# Nanobody design against Sphingomonas 4a-hydroxytetrahydrobiopterin dehydratase

Target sequence: MDIPDGWAASADGKAIDKSFAFADFSEAFGFLTRVAMHAEKIDHHPEFTSVWNKVDFRLTSHDASGVTDRDAALARAIDKLAGQ

Starting nanobody, numbered sequentially along the chain: EVQLVESGGGLVQPGGSLRLSCAASGFDVRLWTIAWFRQAPGKEREGVSGIDVLRGSTYYADSVKGRFTISSDNAKNTVYLQMNSLRPEDTAVYYCAREYLFARNFGDESEYRYWGKGTLVTVSS

The two are predicted to dock like this:
Amino acid sequence: MDIPDGWAASADGKAIDKSFAFADFSEAFGFLTRVAMHAEKIDHHPEFTSVWNKVDFRLTSHDASGVTDRDAALARAIDKLAGQ
Amino acid sequence: EVQLVESGGGLVQPGGSLRLSCAASGFDVRLWTIAWFRQAPGKEREGVSGIDVLRGSTYYADSVKGRFTISSDNAKNTVYLQMNSLRPEDTAVYYCAREYLFARNFGDESEYRYWGKGTLVTVSS
Repeated sequence: MDIPDGWAASADGKAIDKSFAFADFSEAFGFLTRVAMHAEKIDHHPEFTSVWNKVDFRLTSHDASGVTDRDAALARAIDKLAGQ
Repeated sequence: EVQLVESGGGLVQPGGSLRLSCAASGFDVRLWTIAWFRQAPGKEREGVSGIDVLRGSTYYADSVKGRFTISSDNAKNTVYLQMNSLRPEDTAVYYCAREYLFARNFGDESEYRYWGKGTLVTVSS
């Protein structure tokens, strides 16, 4: 299971988390919107918190009660969307 | 990966000055709150100063106001703590830290997830 750099295990080990920052709310919300569209296409959705220019994600697979390759794949997509 | 490296600590006489540096990597210091904390022997770690460049906000603990100044050099991705009029009670290990998401109380260590290893400041005759 290849967890991308910068994603860290949650305290209970059942999720991976990463926070992102942008110049303003518009950039953060646009990023989050692109993540949402991707998540819907692959039918795998993150938990997230959005505060002004910051977005935090928590990825887990509820049907597996933990982290799976689907979470790692979504993490990579989020990283790519943040870098583009 | 997020890393914070403190430097600039040392031995200084009362009334003297030091400048601490917090070199950051893996993130942009302009976009995240960074704060200095300190821990003296036998005491709990306490907030000293914090900066959020994007919001244009700074924080200083009452015990250091007027003596310490926090600033950033965005080109070097580094935050500084200029410490003037140093007193023996300023003796401590100084740590820099970055918020996890959105610090509401810059002096509250629970708002910070990423920490440097610290640099020792000793103020003594």

All structures and binding effects here were computed rather than measured, so they remain predictions, however plausible.

## Round 1: Leu101Phe

The predicted affinity conferred by Leu101Phe, in CDR3, exceeded that of the starting design. Leucine had rested against target Thr49, Lys54, Val55 and Asp56. Phenylalanine kept these contacts and reached Val51, suggesting that a broad ring covered this strand surface better. Backbone hydrogen bonds from binder positions 31 and 101 to target Lys54 disappeared. This variant became the parent.

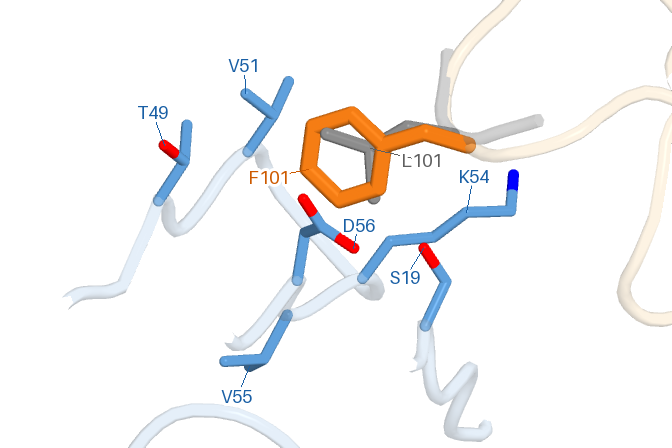
Leu101Phe, with the old side chain gray, the new one orange, and target residues including Thr49, Val51 and Lys54 blue. In every panel, a dashed line is a polar contact in that particular model; the text goes by what most predictions agree on, which may be fewer bonds.

## Round 2: Phe101Arg

The Phe101Arg variant probably bound far less strongly than the parent. Arginine formed a salt bridge with target Asp56 but gave up the ring's packing, which an ion pair apparently could not replace. Phe101 stayed.

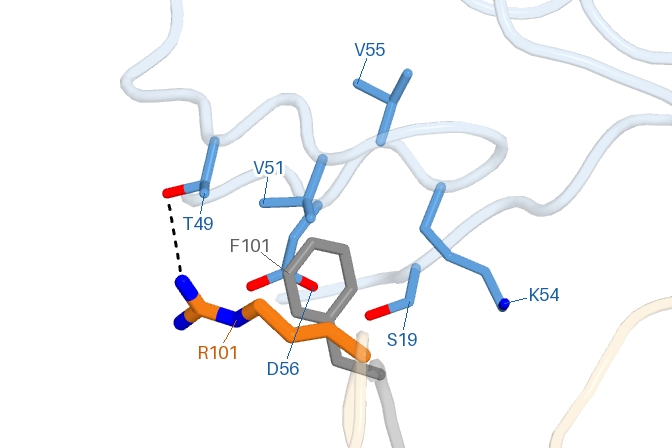
Phe101Arg beside target Thr49, Val51 and Asp56.

## Round 3: Leu31Ile

With Leu31Ile, in CDR1, modelled binding came out much weaker than for the parent. Leucine had touched target Ala21 and Phe22, whereas isoleucine reached only Ala21, and binder Leu54 lost target Asn53. Branching nearer the backbone may have spoiled the fit. Leu31 was retained.

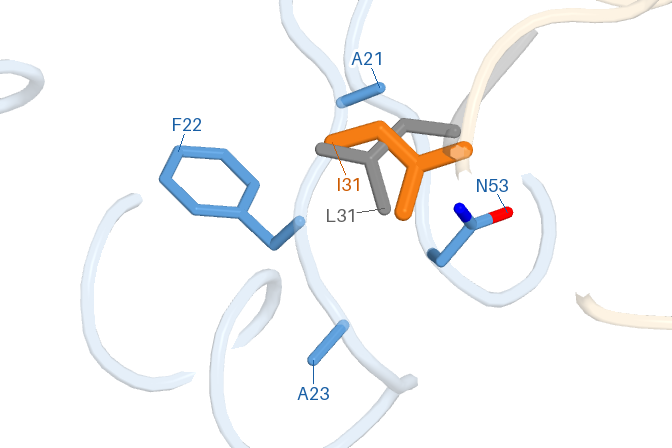
Leu31Ile near target Ala21, Phe22 and Asn53.

## Round 4: Tyr100Ser

Tyr100Ser, in CDR3, was flagged as probably indistinguishable from the parent in binding. Tyrosine had lain against target Ser19 and Asp56, hydrogen bonding to the latter, while serine only grazed Ser19. Those contacts seemed to add little, and the parent was unchanged.

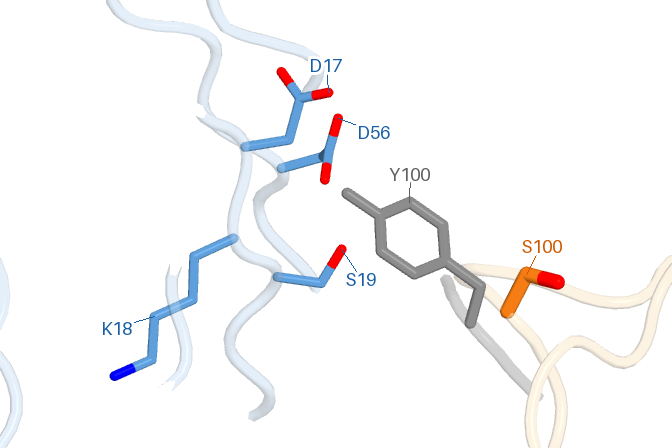
Tyr100Ser beside target Ser19 and Asp56.

## Round 5: Tyr100Gly

The computed affinity with Tyr100Gly roughly equalled the parent's. Glycine left only a faint contact with target Ser19. Tolerance of having no side chain at all reinforced the inference that tyrosine contributed little, though it remained in the parent.

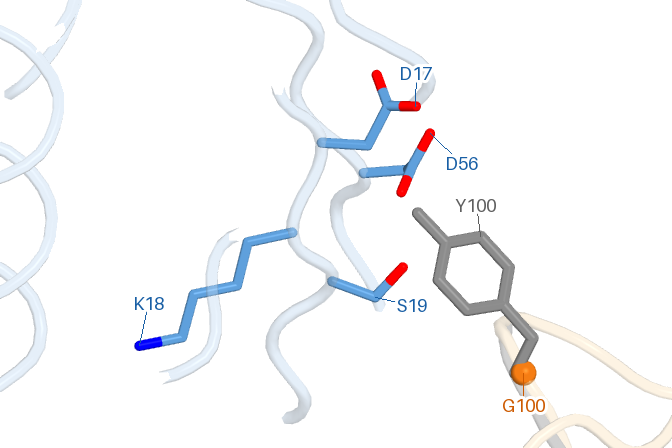
Tyr100Gly with target Ser19 and Asp56.

## Round 6: Phe101Val

The Phe101Val variant was predicted to bind far less strongly than the parent. It could not be placed reliably on the target, so its contacts were unknown. Valine was plausibly too short to cover the surface that the ring had occupied, and it was discarded.

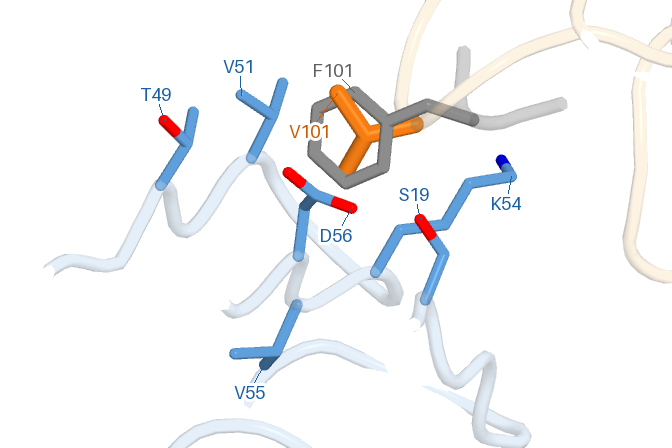
Phe101Val near target Thr49, Val51 and Val55.

## Round 7: Leu54Phe

With Leu54Phe, in CDR2, predicted binding came out weaker than for the parent. Leucine had fitted against the target's loop residues Ala23, Trp52 and Asn53, but phenylalanine kept only Asn53. The rigid ring presumably suited this spot poorly, and a regained backbone hydrogen bond from binder Leu31 to target Lys54 did not compensate. Leucine stayed.

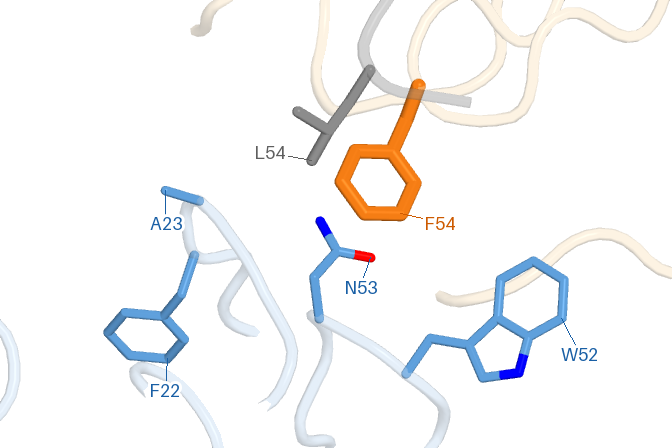
Leu54Phe beside target Ala23, Trp52 and Asn53.

## Round 8: Tyr100Arg

Tyr100Arg was flagged as probably binding more tightly than the parent. A salt bridge to target Asp56 replaced tyrosine's hydrogen bond, and the backbone bonded to target Ser19. Since serine and glycine had made little difference, the gain likely came from bringing positive charge to an acidic patch. Here, unlike at position 101, arginine displaced no essential packing. The mutation was carried forward.

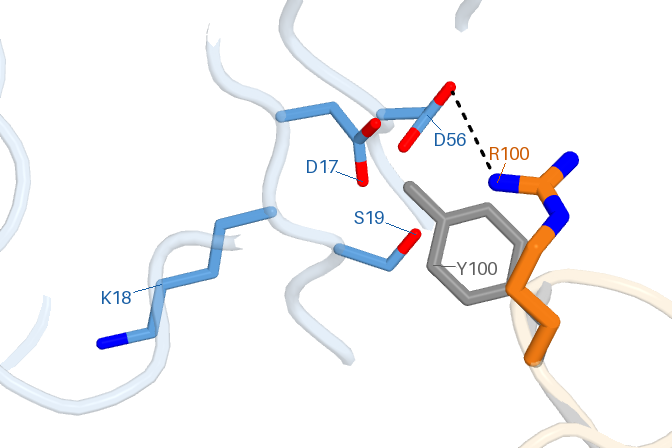
Tyr100Arg among target Asp17, Ser19 and Asp56.

## Round 9: Phe102Tyr

The modelled affinity conferred by Phe102Tyr, in CDR3, exceeded the parent's. Both rings lay against target Val51, and the added hydroxyl had no evident partner. Binder Arg100 gained a salt bridge to target Asp17, so the benefit may have come from a shift in the loop. Tyr102 joined Arg100 and Phe101 in the parent.

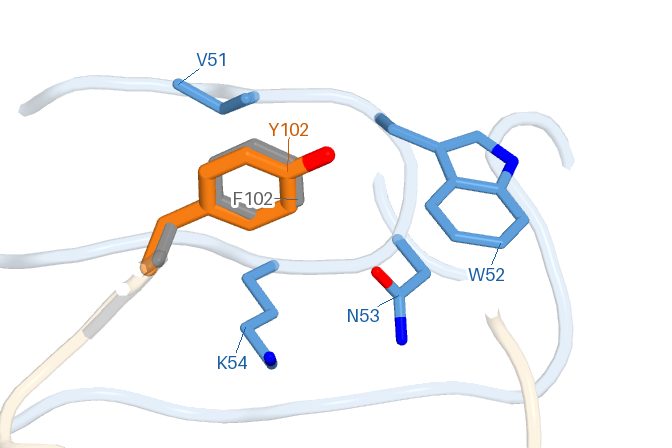
Phe102Tyr next to target Val51 and Trp52.

## Round 10: Glu99Asp

The Glu99Asp variant probably bound about as strongly as the parent. The shorter acid preserved this CDR3 position's salt bridge with target Lys54, suggesting that charge mattered more than length. Binder Phe101 gained a backbone hydrogen bond to Lys54, while binder Glu1 approached the like-charged target Asp5. Glu99 was kept.

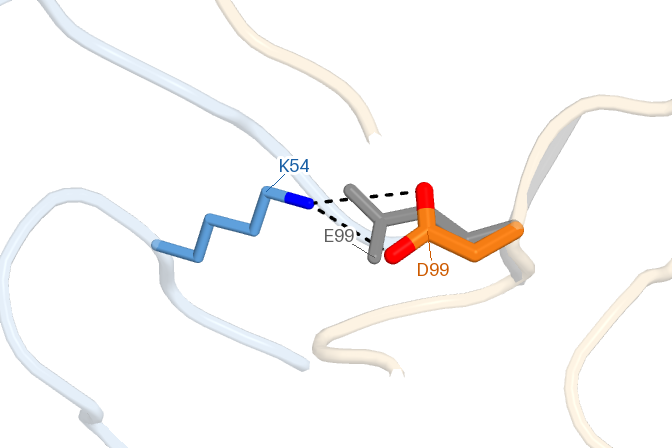
Glu99Asp with target Lys54.

## Round 11: Thr33Arg

With Thr33Arg, in CDR1, computed binding came out weaker than for the parent. Neither residue touched the target consistently, so direct contacts did not explain the result. Binder Leu54 lost its packing on target Trp52, hinting that the bulky arginine disturbed neighbouring CDR2. The mutation was dropped.

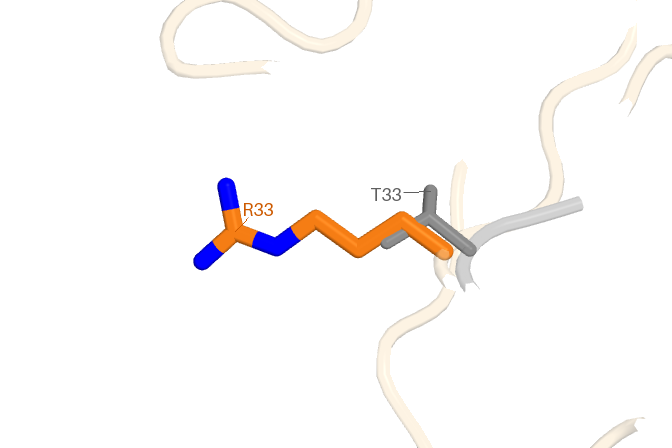
Thr33Arg, with no target residue close enough to be drawn.

## Round 12: Arg113Lys

Arg113Lys, in CDR3, was flagged as probably a looser binder than the parent. Arginine had formed a salt bridge with target Asp17, whereas lysine merely brushed target Ala8. Binder Arg100 also lost its bonds to target Asp17 and Ser19, and binder Leu31 lost target Phe22. Arginine's reach and broad guanidinium group apparently mattered beyond its charge, and it stayed.

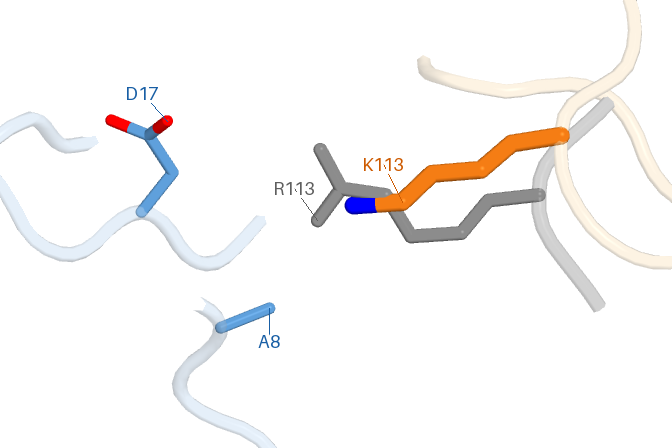
Arg113Lys near target Ala8 and Asp17.

## Round 13: Phe101Leu

The predicted affinity with Phe101Leu, which restored the starting residue, trailed far behind the parent's. Leucine held target Thr49, Lys54 and Asp56 but lost Ser19, Val51 and Val55. Binder Tyr102 picked up target Trp52, but Arg100 lost its bonds to target Asp17 and Ser19. The ring, which was retained, seemed to support its neighbour as well as cover the strands.

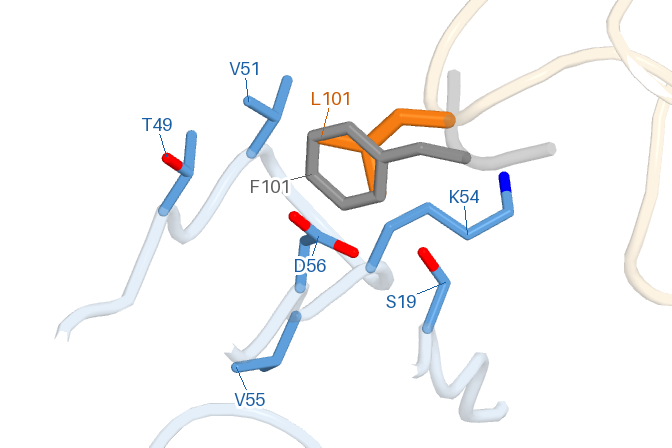
Phe101Leu beside target Ser19, Val51 and Val55.

## Round 14: Phe101Lys

The Phe101Lys variant probably bound much less strongly than the parent. Lysine touched only target Asp56, and binder Arg100 lost its salt bridges to target Asp17 and Asp56. As with arginine, a flexible, charged chain appeared to be a poor substitute for a flat hydrophobic ring. The parent stood.

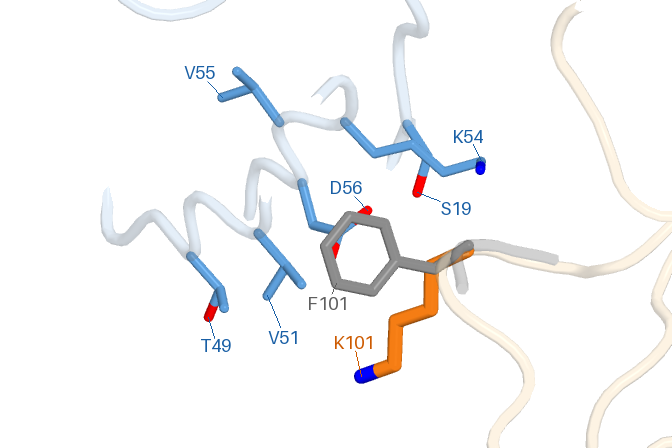
Phe101Lys near target Val51, Lys54 and Asp56.

## Round 15: Arg55Val

With Arg55Val, in CDR2, modelled binding came out weaker than for the parent. Valine still touched target Trp52 and removed a positive charge from beside target Lys54, so the contacts alone did not explain the loss. Arginine may have covered the tryptophan ring more fully, and it was kept.

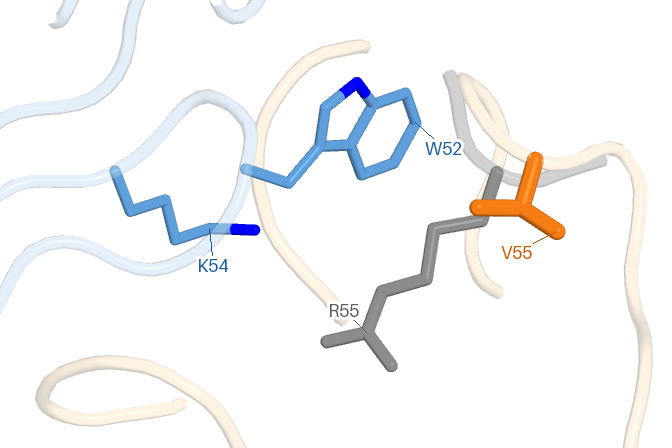
Arg55Val with target Trp52 and Lys54.

## Round 16: Glu99Leu

Flagged as probably binding far more loosely than the parent, Glu99Leu was not adopted. Leucine lost the salt bridge to target Lys54 and found no lasting contact in its place. Together with the tolerated aspartate, this suggested that the position needed a negative charge.

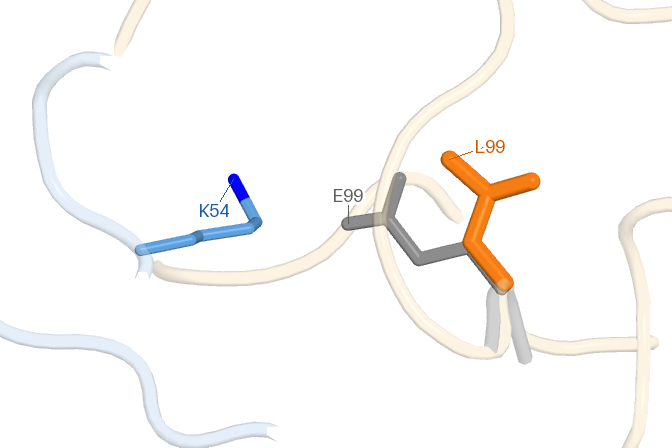
Glu99Leu near target Lys54.

## Final design

The best design combined Tyr100Arg, Leu101Phe and Phe102Tyr. It was predicted to bind far more strongly than the starting nanobody, with a confidently modelled interface.

Final sequence: EVQLVESGGGLVQPGGSLRLSCAASGFDVRLWTIAWFRQAPGKEREGVSGIDVLRGSTYYADSVKGRFTISSDNAKNTVYLQMNSLRPEDTAVYYCARERFYARNFGDESEYRYWGKGTLVTVSS

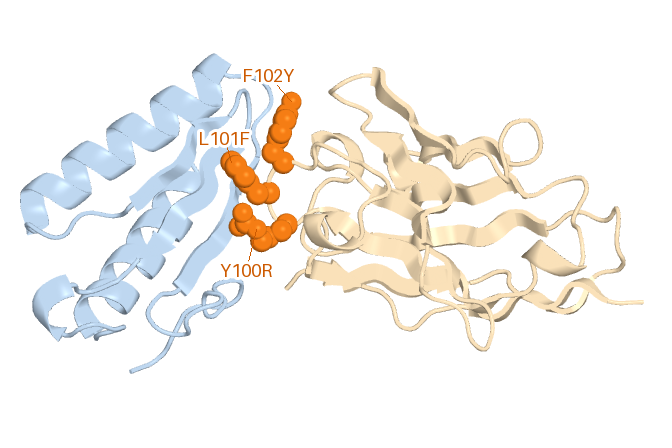
The final complex, with the target pale blue, the binder pale orange, and side chains that differ from the start as orange spheres.

## What the target wanted from a binder

The predictions favored an aromatic ring at binder position 101, spread over target Ser19, Thr49, Val51 and Lys54 to Asp56. Leucine, valine, arginine and lysine all fared far worse than phenylalanine. Next door, tyrosine was preferred to phenylalanine at position 102, against target Val51.

Around this core, they favored complementary charges: an acid at binder position 99 for target Lys54, Arg100 for target Asp17 and Asp56, and arginine rather than lysine at position 113 for Asp17.

In the other loops, they favored keeping binder Leu31 against target Ala21 and Phe22, and binder Leu54 and Arg55 against target Trp52. Binder Trp32 lay across target Ser19 to Ala21 and Lys54 but was never varied. Changes to avoid included isoleucine at binder position 31, arginine at 33, phenylalanine at 54, valine at 55 and loss of the acid at 99.